# A minibinder for a LuxR-family regulator, mutation by mutation

One leucine, near the end of a target helix, lies where two binder helices meet. Hydrophobic side chains gather around it, and an arginine hydrogen-bonds to its backbone. It belongs to a two-component transcriptional regulator of the LuxR family from Anaeromyxobacter, the target of a 73-residue minibinder.

Target sequence: MAIRAIAVEDDEAVSRLIAQVLTSHGFEVCGTAASGEEGVTLARRERPDVALVDLGLPKMSGEDVIATIRHELPKTACIALTAVDIPARVLAAMRAGASGYILKPFHAAELTRAVEDVLSGDAAPISPRAAKVLLSELRGDPPDQKAKDGPALSKRELEVLQLLVHGHTYADVAQALGIAEGTVQTYVKRIYEKMDVSTKAEAALLAVARGLVKP

Starting binder: MTREELEALARRLNRDRRAQIAHFREHGTVDPEIFARYAEPIPGETPDEQMVRFFQKLIAAQAKTRRALERLQ

Structure prediction before any mutation:
Amino acid sequence: MAIRAIAVEDDEAVSRLIAQVLTSHGFEVCGTAASGEEGVTLARRERPDVALVDLGLPKMSGEDVIATIRHELPKTACIALTAVDIPARVLAAMRAGASGYILKPFHAAELTRAVEDVLSGDAAPISPRAAKVLLSELRGDPPDQKAKDGPALSKRELEVLQLLVHGHTYADVAQALGIAEGTVQTYVKRIYEKMDVSTKAEAALLAVARGLVKP
Amino acid sequence: MTREELEALARRLNRDRRAQIAHFREHGTVDPEIFARYAEPIPGETPDEQMVRFFQKLIAAQAKTRRALERLQ
Repeated sequence: MAIRAIAVEDDEAVSRLIAQVLTSHGFEVCGTAASGEEGVTLARRERPDVALVDLGLPKMSGEDVIATIRHELPKTACIALTAVDIPARVLAAMRAGASGYILKPFHAAELTRAVEDVLSGDAAPISPRAAKVLLSELRGDPPDQKAKDGPALSKRELEVLQLLVHGHTYADVAQALGIAEGTVQTYVKRIYEKMDVSTKAEAALLAVARGLVKP
Repeated sequence: MTREELEALARRLNRDRRAQIAHFREHGTVDPEIFARYAEPIPGETPDEQMVRFFQKLIAAQAKTRRALERLQ
């Protein structure tokens, strides 16, 4: 039976290219999604073998898509697609459960090989340029912007934090954002790690002090 | 392998990942005892190349362990 794949990529041209390359190689492309939220919905419906997830998605980050899929659909392997001009998030994607890493732009052969390798290979696919990013992260060479202010929260992380600061429970946040409560927990863990805090009260105080959210 | 054995393997893979990251940050090299659990050294391989290959093998092992646990359910 053919390998079933989805792509979560907001750039329509890149998304079409992914679908064309995979289809021409004999894979079944079950669908594409232009946002992280649509991608999770598509993954739940299609239950694919592989999800190719852009790390640079607007609103819901690619790492959050990967974490959500891995939590809810543990059979689905996730390959992270990263770009040269996006801050390196390879370790975060790895913690989220990504099983492969490709840097954009990519050749068709890189994409098809990565899909095959992630499901049956003896080694996870990591492109040479993504390996450079990984090594930089391991050495603790943070980007200059991150070193001064700590890691930036994604737009979705800021939305979650804003609701928590206003006193909403995780269940309230899940309902307000149309996501699973387990997904809210994943966001909260990432927020706490990025802000270097351990409690909701600490996160709220720091977020207001730093101007990330409105009281 | 039994469910218990697979769960223990998953925990060991996570411990190896953390230990190797700590070693690489401290020394700029791989811990050869941890590395040997995942791959044979290649003559002329740089420490950077070894670290990347370690991660490639570790992530693949984690994926295989995850699939095996799913099959037992």

The leucine is target Leu138. Binder helix 1 meets it through Ile21, Phe24 and Arg25, while helix 3 runs from there past target Met94 and Ala124 to Pro74 and Lys75. All structures and binding effects here are computed estimates that experiments would have to confirm.

## I59R

How does I59R compare with the starting design?

Result: It is predicted to perform far worse. Binder Ile59, midway along helix 3, rests against target Met94, Ser99 and Ala124. With arginine there, the candidate has no reliable placement on the target. A long, charged side chain probably fits poorly in this largely nonpolar spot.

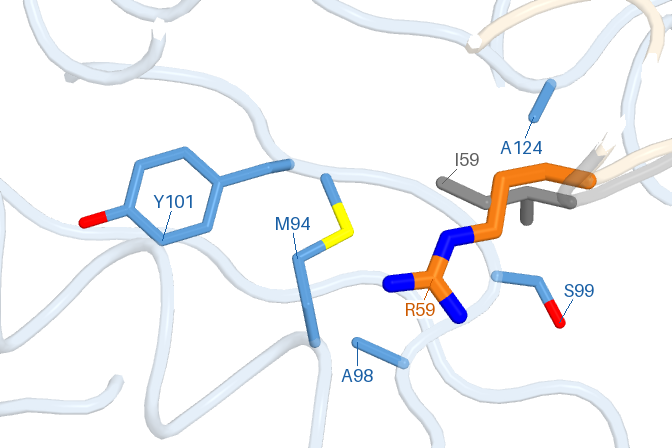
I59R beside target Met94, Ser99 and Ala124, with the old side chain gray, the new one orange and target residues blue. Throughout, dashed lines are the polar contacts of just the one model drawn; the description keeps to bonds found in a majority of the models.

## R67V

Does R67V strengthen the binder's hold on the target?

Result: No, predicted binding stays roughly where it was. Binder Arg67 only grazes target Val118 and Leu119, whereas valine leans on target Lys75. Binder Lys64 gains a hydrogen bond to the backbone of target Gly121, but binder Arg71 comes near the like-charged Lys75. Gains and losses may cancel, and the mutation is not kept.

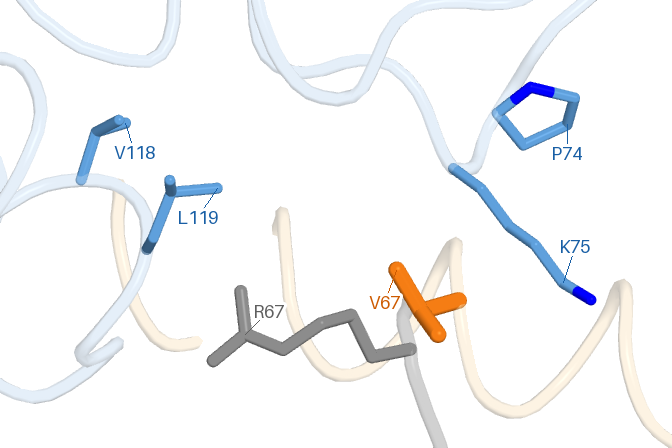
R67V with target Pro74, Lys75, Val118 and Leu119.

## I59G

Will the target be bound less tightly after I59G?

Result: Yes, far less tightly, by prediction. Glycine removes the side chain that meets target Met94, Ser99 and Ala124, and no dependable complex emerges. It also favors helices poorly, so both lost packing and a looser helix 3 could contribute.

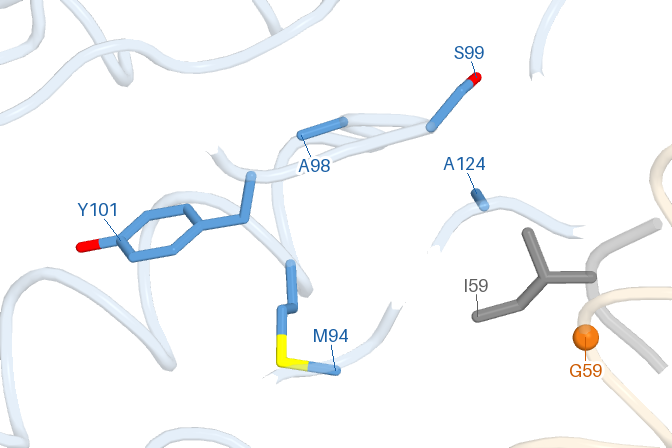
I59G with target Met94, Ser99 and Ala124.

## D48Y and K57R

How would D48Y with K57R change the binder's engagement with the target?

Result: The pair greatly weakens modelled engagement. In the starting design, binder Asp48 forms a salt bridge with target Arg139, and binder Lys57 forms one with target Asp122. The candidate's position on the target is uncertain. Tyrosine gives up a charge while arginine preserves one, making D48Y the likelier cause, but neither is tested alone.

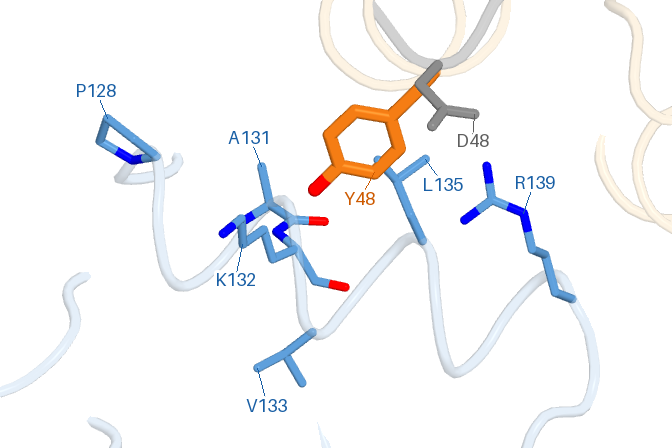
D48Y laid onto the earlier design's pose, near target Ala131, Leu135 and Arg139.

## I59S

Is the I59S candidate worth pursuing for binding?

Result: No, it is expected to bind far worse. No convincing bound arrangement is found. Serine is small and polar, and probably cannot replace the hydrophobic surface that isoleucine offers target Met94 and Ala124.

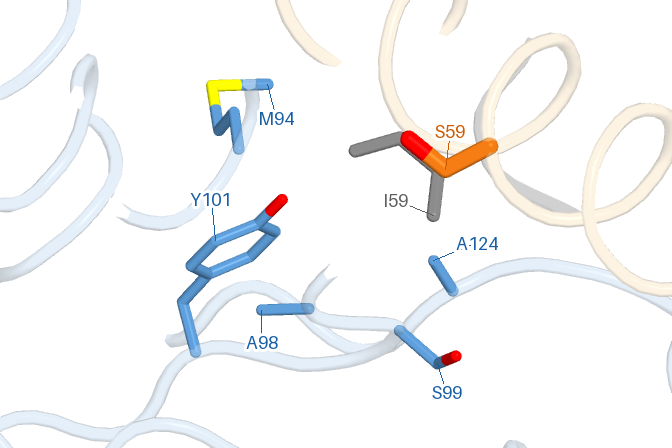
I59S among target Met94, Ala98, Ser99 and Ala124.

## I59M

How does I59M compare with the best design so far?

Result: It probably falls far short of that design, which is still the starting one. Methionine is hydrophobic, yet this candidate also lacks a trustworthy placement. Shape may therefore matter between target Met94 and Ala124, where a longer, flexible, unbranched chain could fit less well than isoleucine.

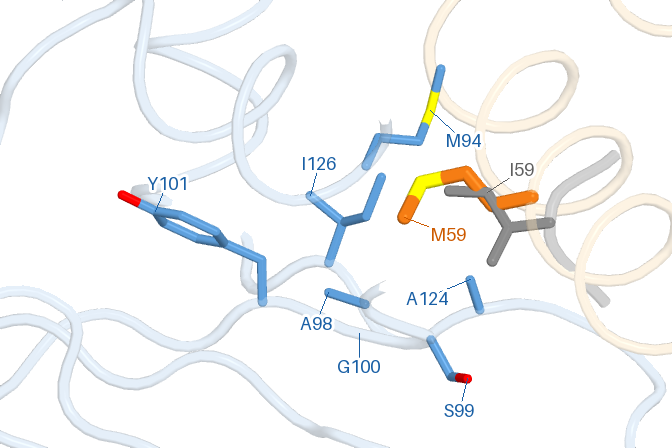
I59M with target Met94, Ser99, Tyr101, Ala124 and Ile126.

## I59L and E70H

Do I59L and E70H tighten the binder's grip?

Result: No, computed binding is about the same. Binder Leu59 keeps contact with target Met94 and Ala124, though not Ser99, and binder His70 lies against target Pro74 and Lys75 as glutamate does. Branched leucine seems an acceptable substitute, although the mutations could be offsetting each other. Neither is carried forward.

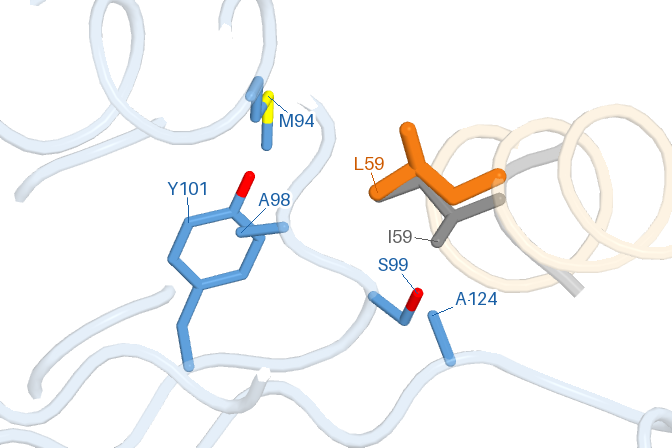
I59L beside target Met94, Ser99 and Ala124.

## A63L

Will A63L loosen the hold on the target?

Result: No, the predicted hold is tighter. Binder Ala63 scarcely reaches target Ser99, while leucine extends to target Ala77, probably filling spare room with nonpolar surface. Binder Lys64 and Arg67 also gain hydrogen bonds to the target backbone, at Gly121 and Lys75 respectively. This candidate becomes the best design so far.

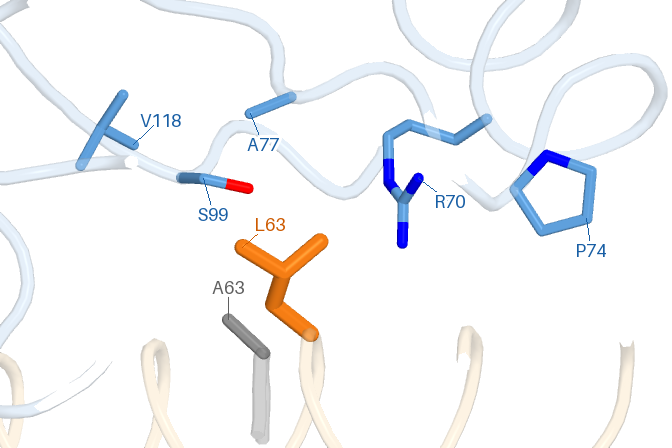
A63L with target Pro74, Ala77, Ser99 and Val118.

## I59G with Leu63 in place

How would I59G change engagement now that the binder carries Leu63?

Result: It weakens predicted engagement. Binder Gly59 loses target Met94 and Ser99 and only brushes Ala124. This time the complex keeps a defined arrangement, perhaps because Leu63 supplies an anchor one helical turn away. Ile59 stays.

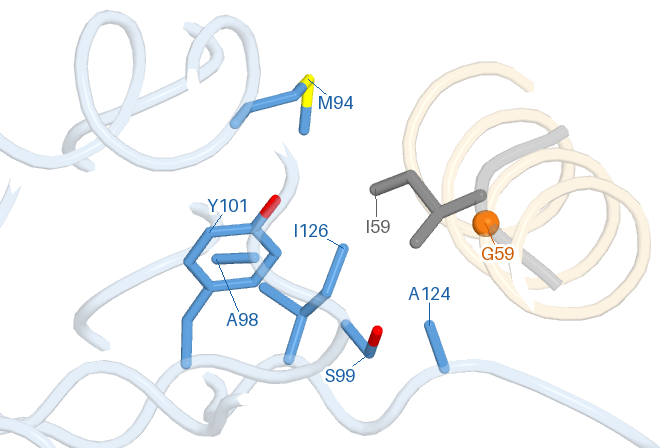
I59G near target Met94, Ser99, Ala124 and Ile126.

## R25F

Is R25F worth pursuing for binding?

Result: No, it is predicted to bind far worse. Binder Arg25 sits near the like-charged target Arg95, but it also donates a hydrogen bond to the backbone of target Leu138. Phenylalanine cannot make that bond, and the candidate has no reliable placement. The bond plausibly matters more than relief from repulsion.

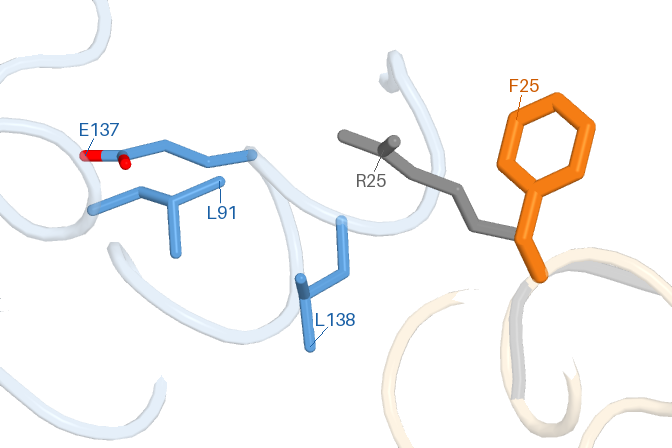
R25F laid onto the earlier design's pose, with target Leu91, Glu137 and Leu138.

## E70A

How does E70A measure up against the best design so far?

Result: It probably outperforms that design. Binder Ala70 touches target Pro74 and Lys75 just as glutamate does, so the contacts do not explain the gain. Alanine's strong preference for helices may help, as may the lower cost of shielding it from water. E70A joins A63L in the best design so far.

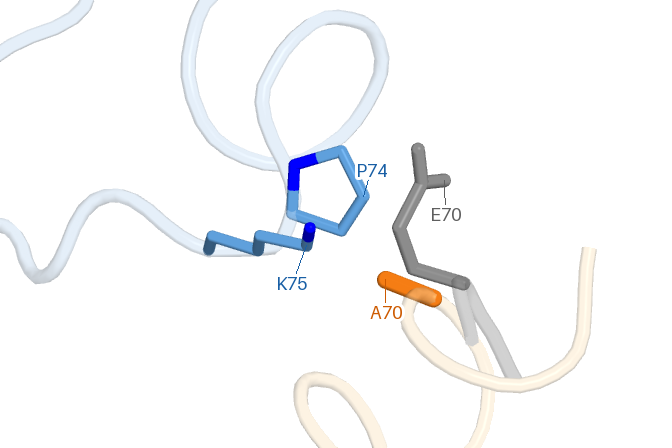
E70A beside target Pro74 and Lys75.

## R66L and A70S

Do R66L and A70S strengthen the binder's hold?

Result: No, modelled binding gets much weaker. Binder Arg66 lies close to target Arg70, and leucine removes that like-charge pairing but hardly reaches target Arg70 or Pro74. Binder Ser70 retains alanine's contacts. Lost reach at position 66 or serine's weaker helix preference could be responsible, and this candidate cannot separate them.

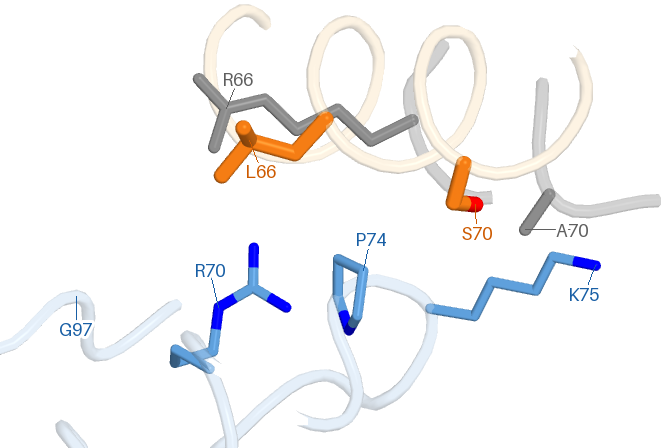
R66L and A70S with target Arg70, Pro74, Lys75 and Gly97.

## R71E

Will the target be bound less tightly after R71E?

Result: No, about equally tightly in the prediction. Binder Arg71 makes only glancing contact with target Lys75, whereas glutamate forms a salt bridge with it. Meanwhile binder Ala60 loses contact with target Asp122. A bridge near the end of a helix may add little because water competes for both charges. Arg71 stays.

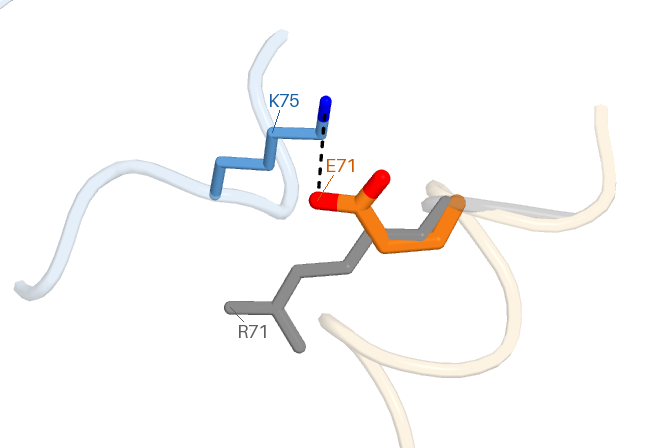
R71E beside target Lys75.

## Q56W

How would Q56W alter engagement with the target?

Result: It weakens computed engagement. Binder Gln56 fits against target Ala123 and Ile126 and hydrogen-bonds to the backbone of Ala124. Tryptophan spreads over target Gly121 through Ala124, reaches Ala201 and Leu205, and bonds to the Asp122 backbone instead. The binder shifts, separating its Val52 from target Ala131 and its Phe55 from target Met94. The bulky ring appears to gain local contact at the expense of the wider fit.

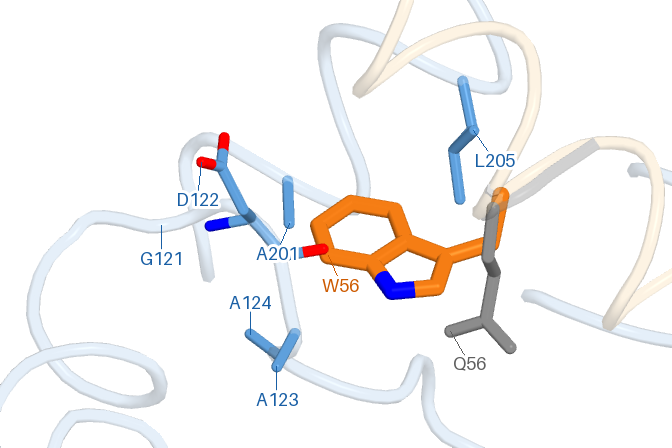
Q56W with the old binder laid onto the new pose, showing target Asp122, Ala124, Ala201 and Leu205.

## F24D and Q56I

Is a candidate with F24D and Q56I worth pursuing?

Result: No, its expected binding is far worse. It cannot be placed on the target with any assurance. Aspartate puts a charge where binder Phe24 covers target Leu135 and Leu138, and isoleucine lacks the amide that Gln56 offers the target backbone at Ala124. Either mutation, or both, could be to blame.

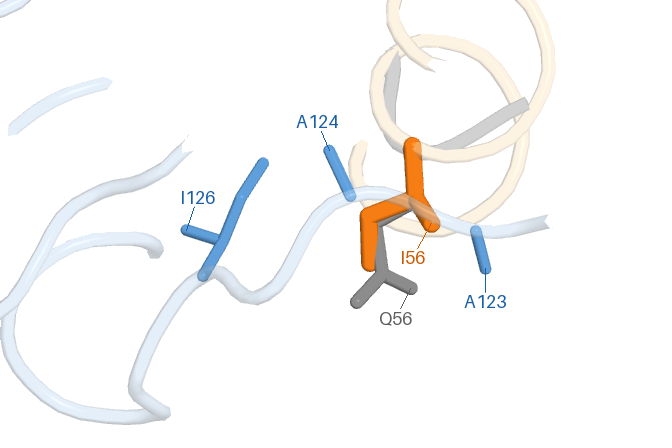
Q56I laid onto the earlier design's pose, with target Ala123, Ala124 and Ile126.

## F24A

How does F24A compare with the best design so far?

Result: It probably underperforms that design. The ring of binder Phe24 spans target Leu135, Leu138 and Arg139, while alanine just skims Leu138. The binder still has a defined position, so the likely cost is leaving this hydrophobic patch partly uncovered.

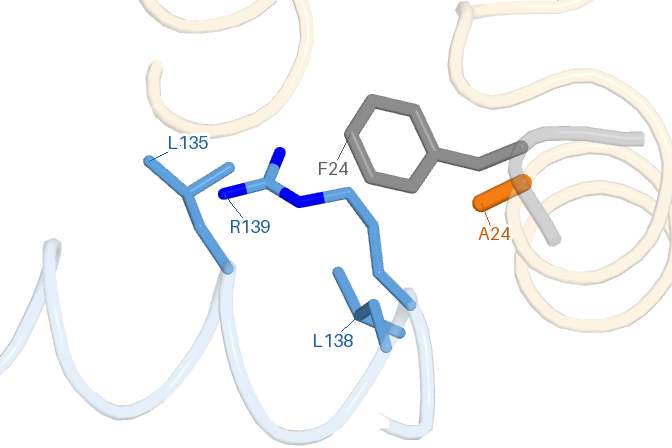
F24A with target Leu135, Leu138 and Arg139.

## F24E

Does F24E strengthen the hold on the target?

Result: No, predicted binding gets far weaker. Glutamate could in principle pair with target Arg139, but no credible complex forms. Comparison with alanine suggests that a charge beside target Leu135 and Leu138 costs more than losing the ring alone.

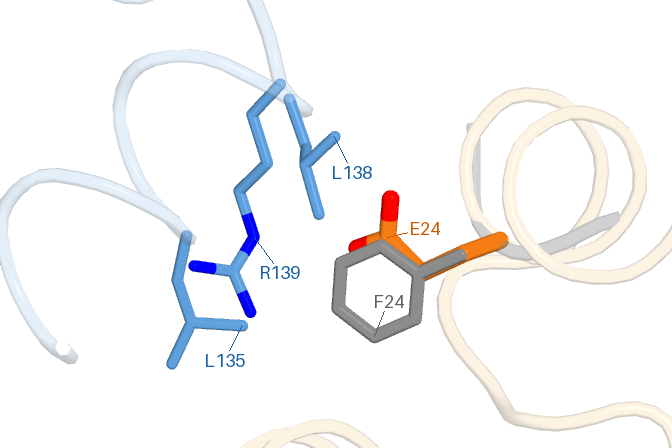
F24E laid onto the earlier design's pose, near target Leu135, Leu138 and Arg139.

## R18E and V52I

Will the target be held less tightly after R18E and V52I?

Result: No, it is predicted to be held more tightly. Binder Arg18 has no lasting target contact, whereas Glu18 forms a salt bridge with target Arg95, which may ease repulsion from binder Arg17 and Arg25 nearby. Binder Ile52 keeps valine's contacts with target Ala131 and Leu135 and may fill the space better. Binder Arg66 also gains a hydrogen bond to the backbone of target Pro74. Both mutations are kept, though neither can be credited alone.

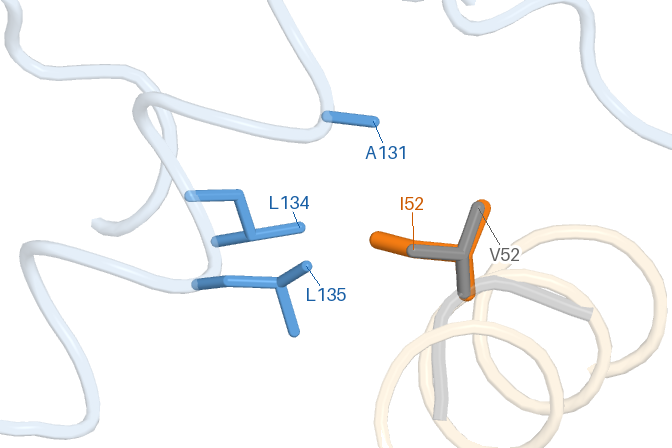
V52I beside target Ala131, Leu134 and Leu135.

## The resulting design

The best design overall carries R18E, V52I, A63L and E70A. It is predicted to bind far better than the start, and its interface is modelled with confidence.

Final binder: MTREELEALARRLNRDREAQIAHFREHGTVDPEIFARYAEPIPGETPDEQMIRFFQKLIAAQLKTRRALARLQ

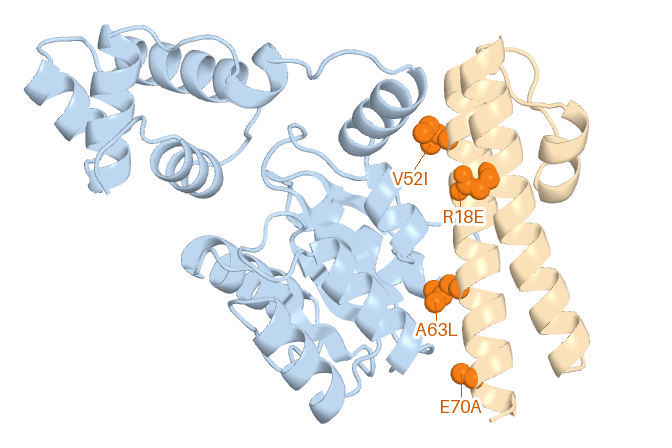
The whole final complex, with the target pale blue, the binder pale orange and the side chains changed by R18E, V52I, A63L and E70A as orange spheres.

## What does this target want from a binder?

The predictions favor well-fitted hydrophobic side chains along the interface. Binder Ile21, Phe24, Met51, Ile52 and Phe55 cover the target helix around Leu135 and Leu138, with the aromatic ring preferred at position 24. Position 59 suits a branched aliphatic residue, isoleucine or possibly leucine, against target Met94 and Ala124. Leucine at 63 reaches target Ala77, and alanine does better than glutamate at 70.

Around this core, they favor hydrogen bonds to the target backbone from binder Arg25 and Gln56. Acidic residues at 18 and 48, facing target Arg95 and Arg139, also look useful, as does binder Arg66, although that evidence, like the case for Ile52, comes from paired mutations.

The predictions argue against alanine or acidic residues at 24, phenylalanine at 25, tryptophan at 56, and tiny, polar, charged or unbranched residues at 59. An extra contact at the edge, as at 67 or 71, need not improve predicted binding.